A binding site made almost entirely of loops poses a mixed chemical problem: exposed backbone groups need hydrogen-bond partners, lysines carry positive charge, and methionine, proline and aromatic rings offer scattered nonpolar surface. The target here, a Rieske domain-containing protein from Gammaproteobacteria, presents such a site to a helical minibinder of 86 residues. All structures and binding effects below are computed predictions, with no experimental measurement behind them.

Target sequence: MSDKLISTELPVQKNPNESSLEDGWHKVATSDAIKNGEALQVDNFATQLVVWRGEDGKVRALDLYCKHMGAALSCGEVDGNGIRCPFHAWKWNEEGNCDDIPYAKKIPTKAVTRSWQVKEESNDIMVMLQKA

Starting binder: QNGLSKKEMIESVELEEELIKENPLPLEMMNEIMKDFAAFQYQYFPDKRKKIKKLLKDFKKKLNSGKESPSKEMKKFLKELKKLIQ

Each variant mutates the working design, meaning the best binder so far, and is compared with it.

Problem: Binder N2, in the opening loop, rests against target V12. What does N2S do?

Solution: The variant scores level with the working design, and N2 stays. S2 forms backbone-to-backbone hydrogen bonds with target L10 and V12, apparently an even trade for the earlier packing.

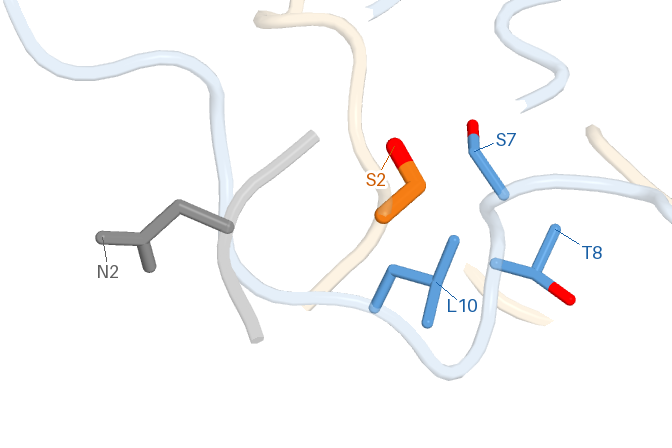
N2S near target S7, T8 and L10, with the old binder laid onto the new pose; close-ups show the old side chain in gray, the new in orange and target residues in blue. Dashes in these pictures mark polar contacts in a single prediction; the text counts only contacts that most of the models share.

Problem: Binder L19, on helix 1, lies against target P108. How does L19R compare?

Solution: It underperforms in silico and is dropped. R19 keeps P108 and also reaches target W90 and Y103, while binder L15 picks up target K67. Placing a charge among these rings probably costs more than the added contact returns.

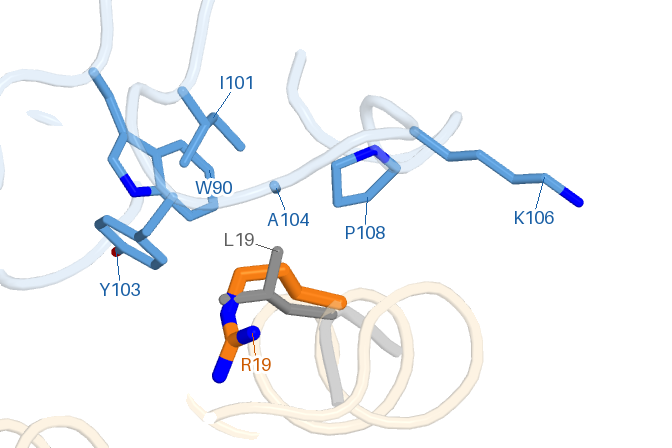
L19R among target W90, Y103 and P108.

Problem: On helix 1, binder E16 hydrogen-bonds to target H68, and L19 touches target P108. What follows from E16N+L19W?

Solution: The pair scores far below the working design. N16 bonds to both the side chain and backbone of H68, and W19 meets target H68, W90, I101 and P108. Binder L4 gains target Y65, but binder L25 loses target Y103. The bulky indole may disturb the fit, or the lost charge may matter; the two effects cannot be separated here.

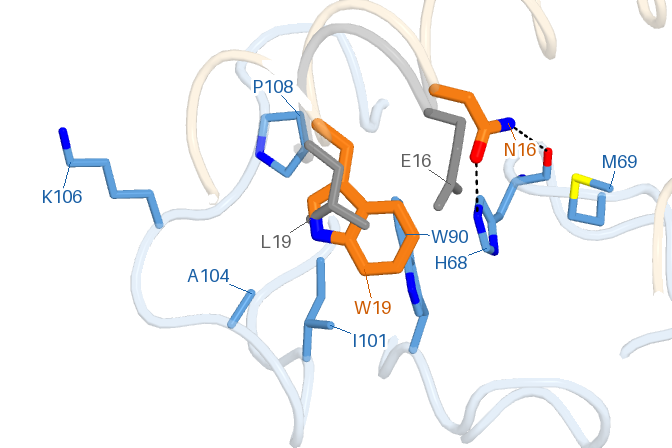
E16N+L19W with target H68, W90, I101 and P108.

Problem: Binder E16 bonds to target H68, whereas L56, on helix 3, has no lasting target contact. How does E16D+L56G fare?

Solution: It outperforms in silico and becomes the working design. D16 keeps the hydrogen bond and also presses against H68. Binder E18 adds packing with target T109, while binder L15 loses target P108. The shorter acid may seat the histidine more snugly, but neither mutation is tested alone, so neither can take the credit.

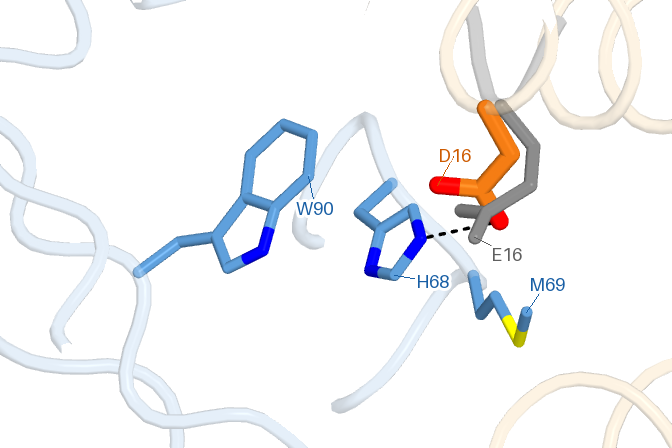
E16D beside target H68, M69 and W90.

Problem: Binder P24 sits in the loop after helix 1 without consistently touching the target. What is the effect of P24D?

Solution: Predicted binding is about the same, so proline remains. D24 also stays clear of the target, which may explain the tolerance. Contacts gained between binder L25 and target A104, and binder Y44 and target L10, bring no evident benefit.

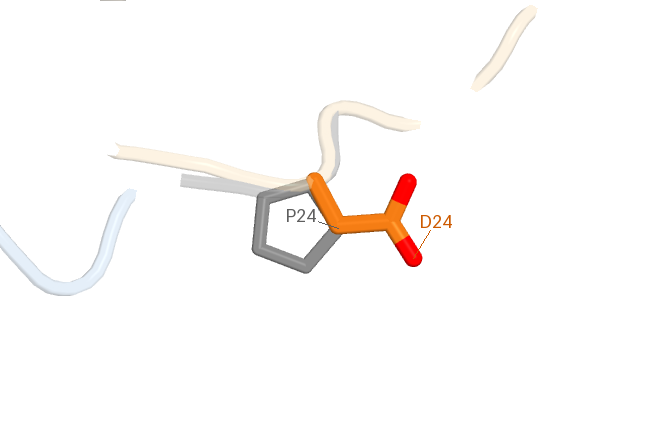
P24D, with no target residue near enough to draw.

Problem: Binder S12, on helix 1, hydrogen-bonds to the backbone of target H68, and F40, on helix 2, covers target M69 and F87. What happens with S12N+F40Y?

Solution: This variant is expected to be a much weaker binder and is set aside. Its placement on the target is too uncertain to read contacts from. Either the larger residue at 12 or the new hydroxyl beside nonpolar groups could be responsible.

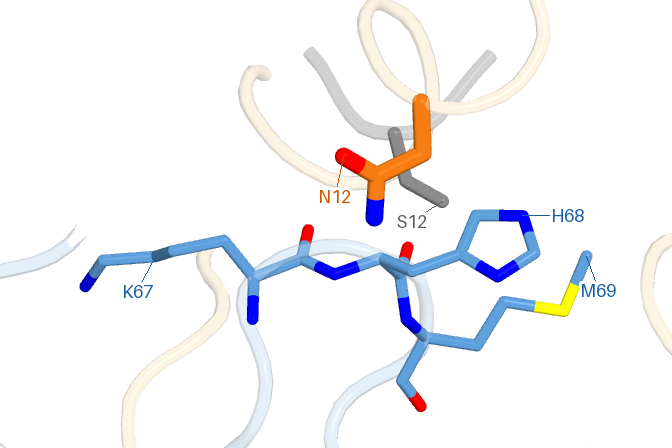
S12N near target K67, H68 and M69, with the variant laid onto the earlier design's pose.

Problem: Binder E32, on helix 2, leans on target H88. Where does E32L land?

Solution: It roughly ties with the working design and is not adopted. L32 still touches H88, and binder L4 gains target K67. This contact seems not to depend on a negative charge.

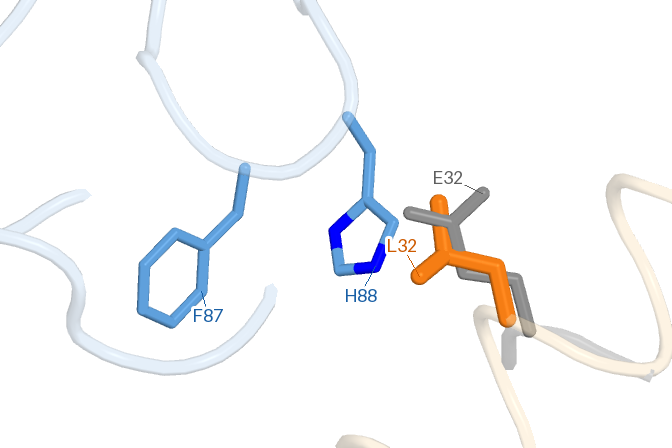
E32L beside target F87 and H88.

Problem: In the working design's opening loop, G3 makes a backbone-to-backbone hydrogen bond with target G70. What does G3F change?

Solution: The variant scores below the working design. F3 only grazes target Y65, and packing is lost between binder L4 and target M69 and between binder E18 and target T109. Glycine probably allows a close backbone approach that a ring obstructs.

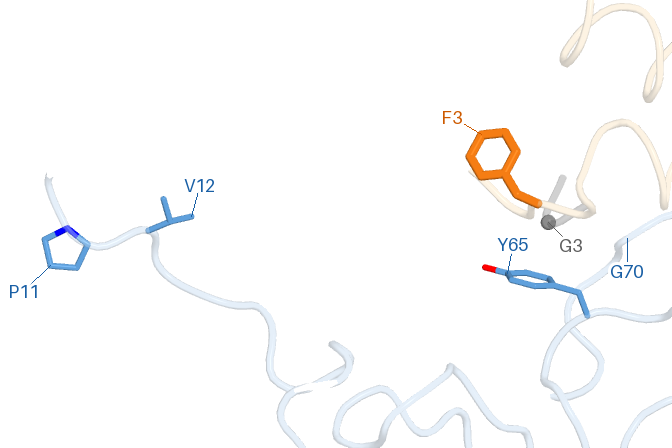
G3F with target P11, V12, Y65 and G70.

Problem: Binder E8, on helix 1, forms a salt bridge with target K67. How does E8Y perform?

Solution: It underperforms by a wide margin in silico, and no reliable bound arrangement emerges. Neutral tyrosine cannot pair charges with lysine, so the loss of the salt bridge is a likely cause, perhaps along with the added bulk.

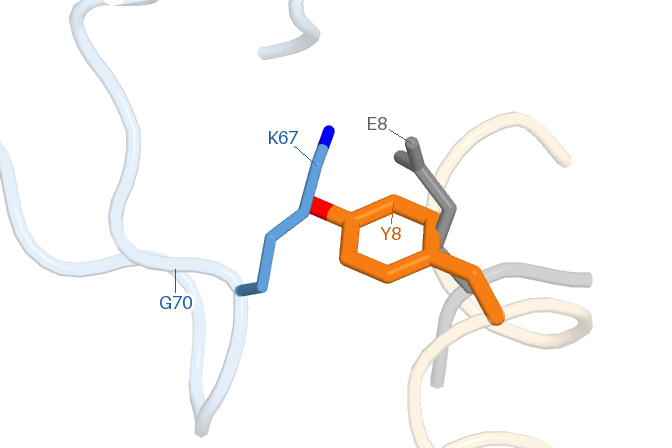
E8Y near target K67 and G70, with the variant laid onto the earlier design's pose.

Problem: Binder S12 bonds to the backbone of target H68. What does S12N do by itself?

Solution: It scores far below the working design. N12 bonds to the backbones of target K67 and H68 and contacts H68 and M69, but binder D36 loses its packing against target H88. The larger side chain may shift the binder despite its extra bonds. S12N is thus enough for a large predicted loss, and the effect of F40Y remains unknown.

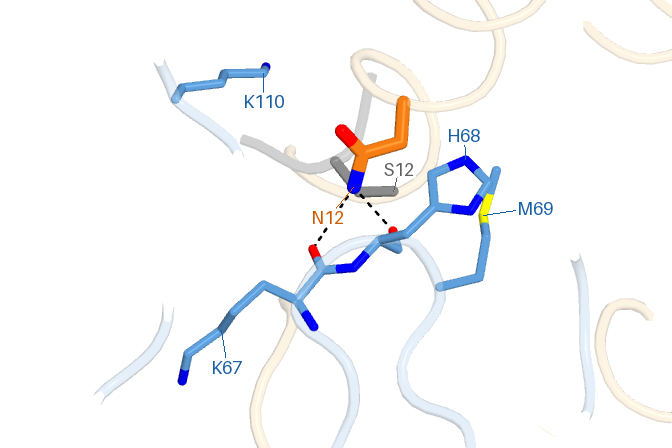
S12N with target K67, H68, M69 and K110.

Problem: Binder L25, in the connecting loop, and M29, on helix 2, both touch target Y103. What comes of L25I+M29L?

Solution: Much weaker binding is predicted, and neither mutation is kept. L29 holds on to Y103, but I25 has no persistent target contact. Binder L19 gains Y103 and binder L4 gains target K67, without making up the difference. Both replacements are nonpolar, so shape probably matters here, though the loss cannot be assigned to either one.

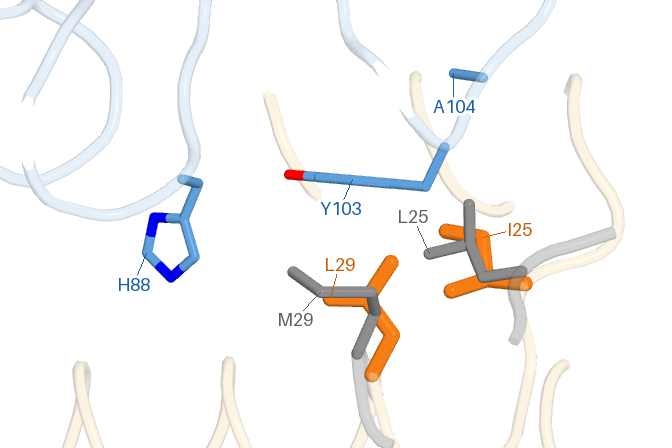
L25I+M29L around target H88, Y103 and A104.

Problem: Binder Q41, on helix 2, has no regular partner on the target. How does Q41S compare?

Solution: It scores above the working design and is carried forward. S41 makes no steady contact either, although binder Y44 now meets target L10. The effect may be indirect; the contacts do not clearly explain it.

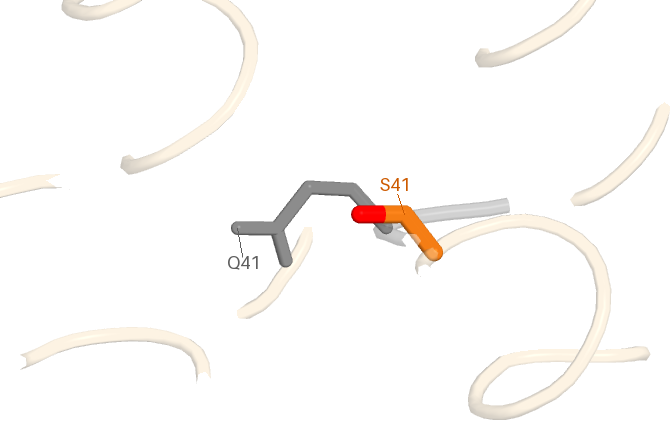
Q41S, with no target residue close enough to show.

Problem: Binder D16 bonds to and rests on target H68, while I33, on helix 2, touches target M69 and Y103. What results from D16H+I33F?

Solution: The pair heavily underperforms in silico. H16 retains both interactions with H68 and adds M69. F33 keeps Y103 but exchanges M69 for target H68 and H88, and binder L15 regains target P108. Two new rings may crowd H68, or removing the acid may be costly; neither cause is isolated.

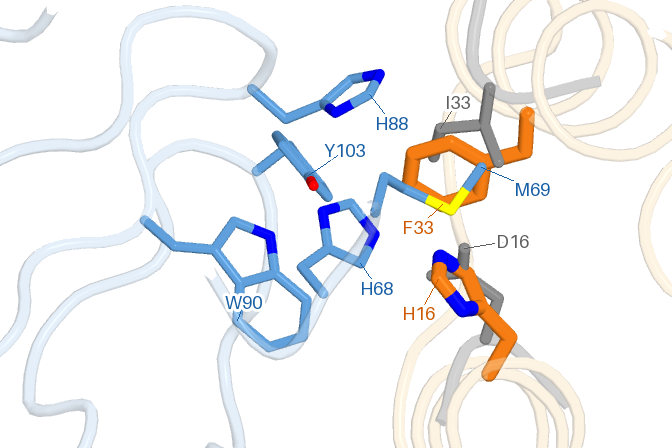
D16H+I33F among target H68, M69, H88 and Y103.

Problem: Binder Y44, on helix 2, lies against target L10. What does Y44M do?

Solution: This variant is expected to be a stronger binder and becomes the working design. M44 has no sustained contact with the target, which suggests that the L10 contact is dispensable but leaves the gain unexplained.

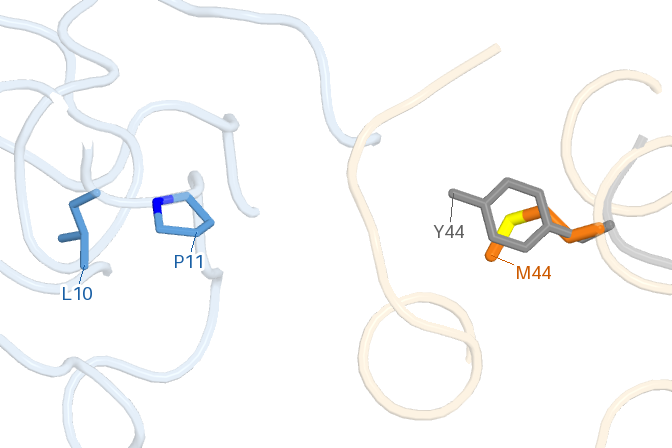
Y44M near target L10 and P11.

Problem: Binder L19 contacts target P108, and binder M29 contacts target Y103. How does L19F+M29F fare?

Solution: It falls far below the working design in silico, with no dependable placement on the target. Two rigid rings may not fit where aliphatic chains did. That agrees with the other enlargements at 19, although M29F could also contribute.

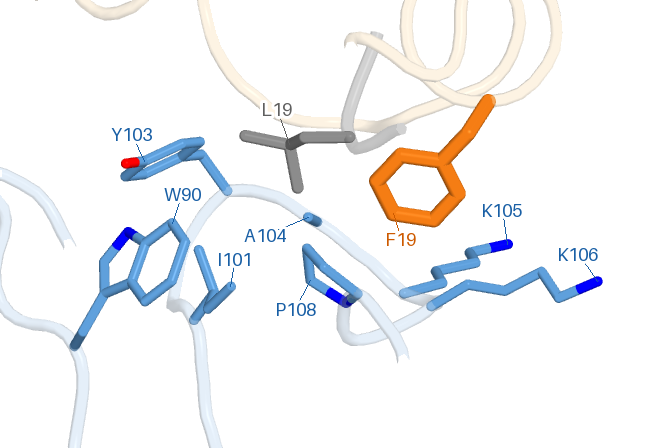
L19F near target W90, Y103 and P108, with the variant laid onto the earlier design's pose.

Problem: Binder L15, on helix 1, nestles against target W90, K110 and A111. What is the effect of L15I?

Solution: The variant is expected to bind far more weakly, so leucine stays. The modelled complex is too uncertain to show new contacts. Isoleucine matches leucine in size but branches nearer the backbone, which may spoil the fit or the local helix.

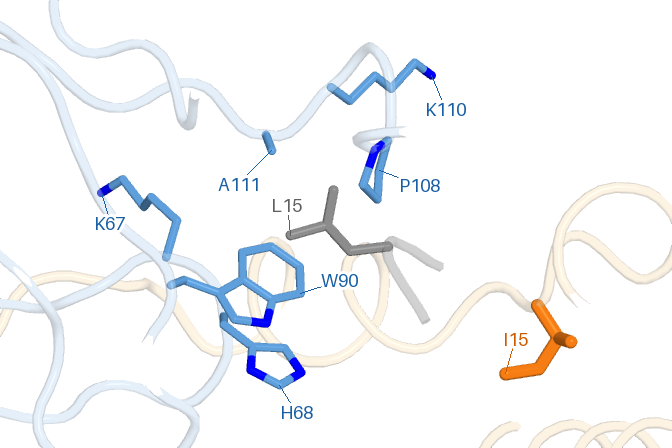
L15I near target W90, K110 and A111, with the variant laid onto the earlier design's pose.

Problem: Binder L25 reaches from the connecting loop to target Y103. What happens with L25D?

Solution: It scores far below the working design and is discarded. D25 merely brushes target K105. Binder P26, E32 and D36 lose their packing with target Y103, H88 and M69, respectively, though binder I33 gains H88. A short, charged side chain probably cannot replace leucine as a cover for the tyrosine ring.

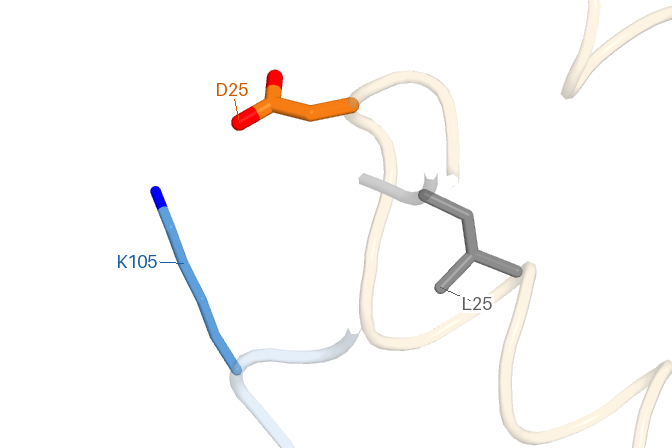
L25D near target K105, with the old binder laid onto the new pose.

The best design overall carries E16D+Q41S+Y44M+L56G. It scores far above the starting binder, and its interface is predicted with confidence.

Final binder: QNGLSKKEMIESVELDEELIKENPLPLEMMNEIMKDFAAFSYQMFPDKRKKIKKLGKDFKKKLNSGKESPSKEMKKFLKELKKLIQ

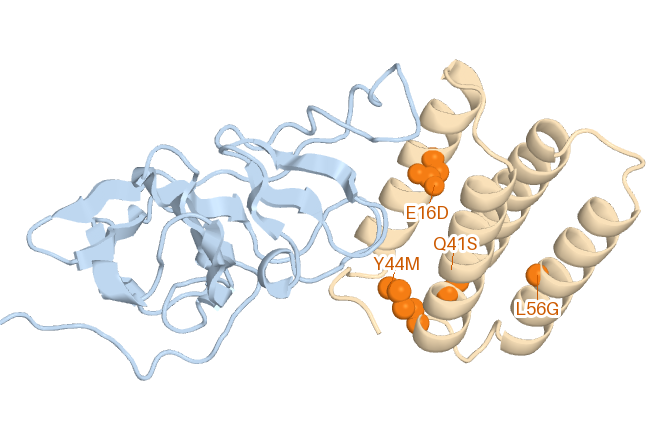
The final complex, with the target in pale blue, the binder in pale orange and the side chains that differ from the start as orange spheres.

Along binder helix 1, the predictions favor closely fitted polar groups: an acid at 8 for target K67, a small serine at 12 for the backbone of target H68, and an acid at 16 for that histidine's ring. Aspartate does best at 16, although that position only ever changes alongside another. They also favor leucine at 15, against target W90, K110 and A111, and at 19, against target P108. Binder E18, E22 and N23 add polar contacts to the target loop from K105 to T109, but no variant tests them.

Elsewhere, the favored binder keeps glycine at 3 beside target G70 and surrounds target Y103 with nonpolar L25, M29 and I33. Binder I33, F37 and F40 cover target M69, and binder D36 hydrogen-bonds to target H88. Binder positions 2, 24 and 32 tolerate the replacements tried, while serine at 41 and methionine at 44 improve predicted binding without steady contacts of their own.

The predictions argue against extra bulk at binder positions 3, 12 and 19, charge at 19 or 25, tyrosine in place of the acid at 8, and treating isoleucine as interchangeable with leucine. At this site, a side chain that touches more of the target often belongs to a design predicted to bind less well.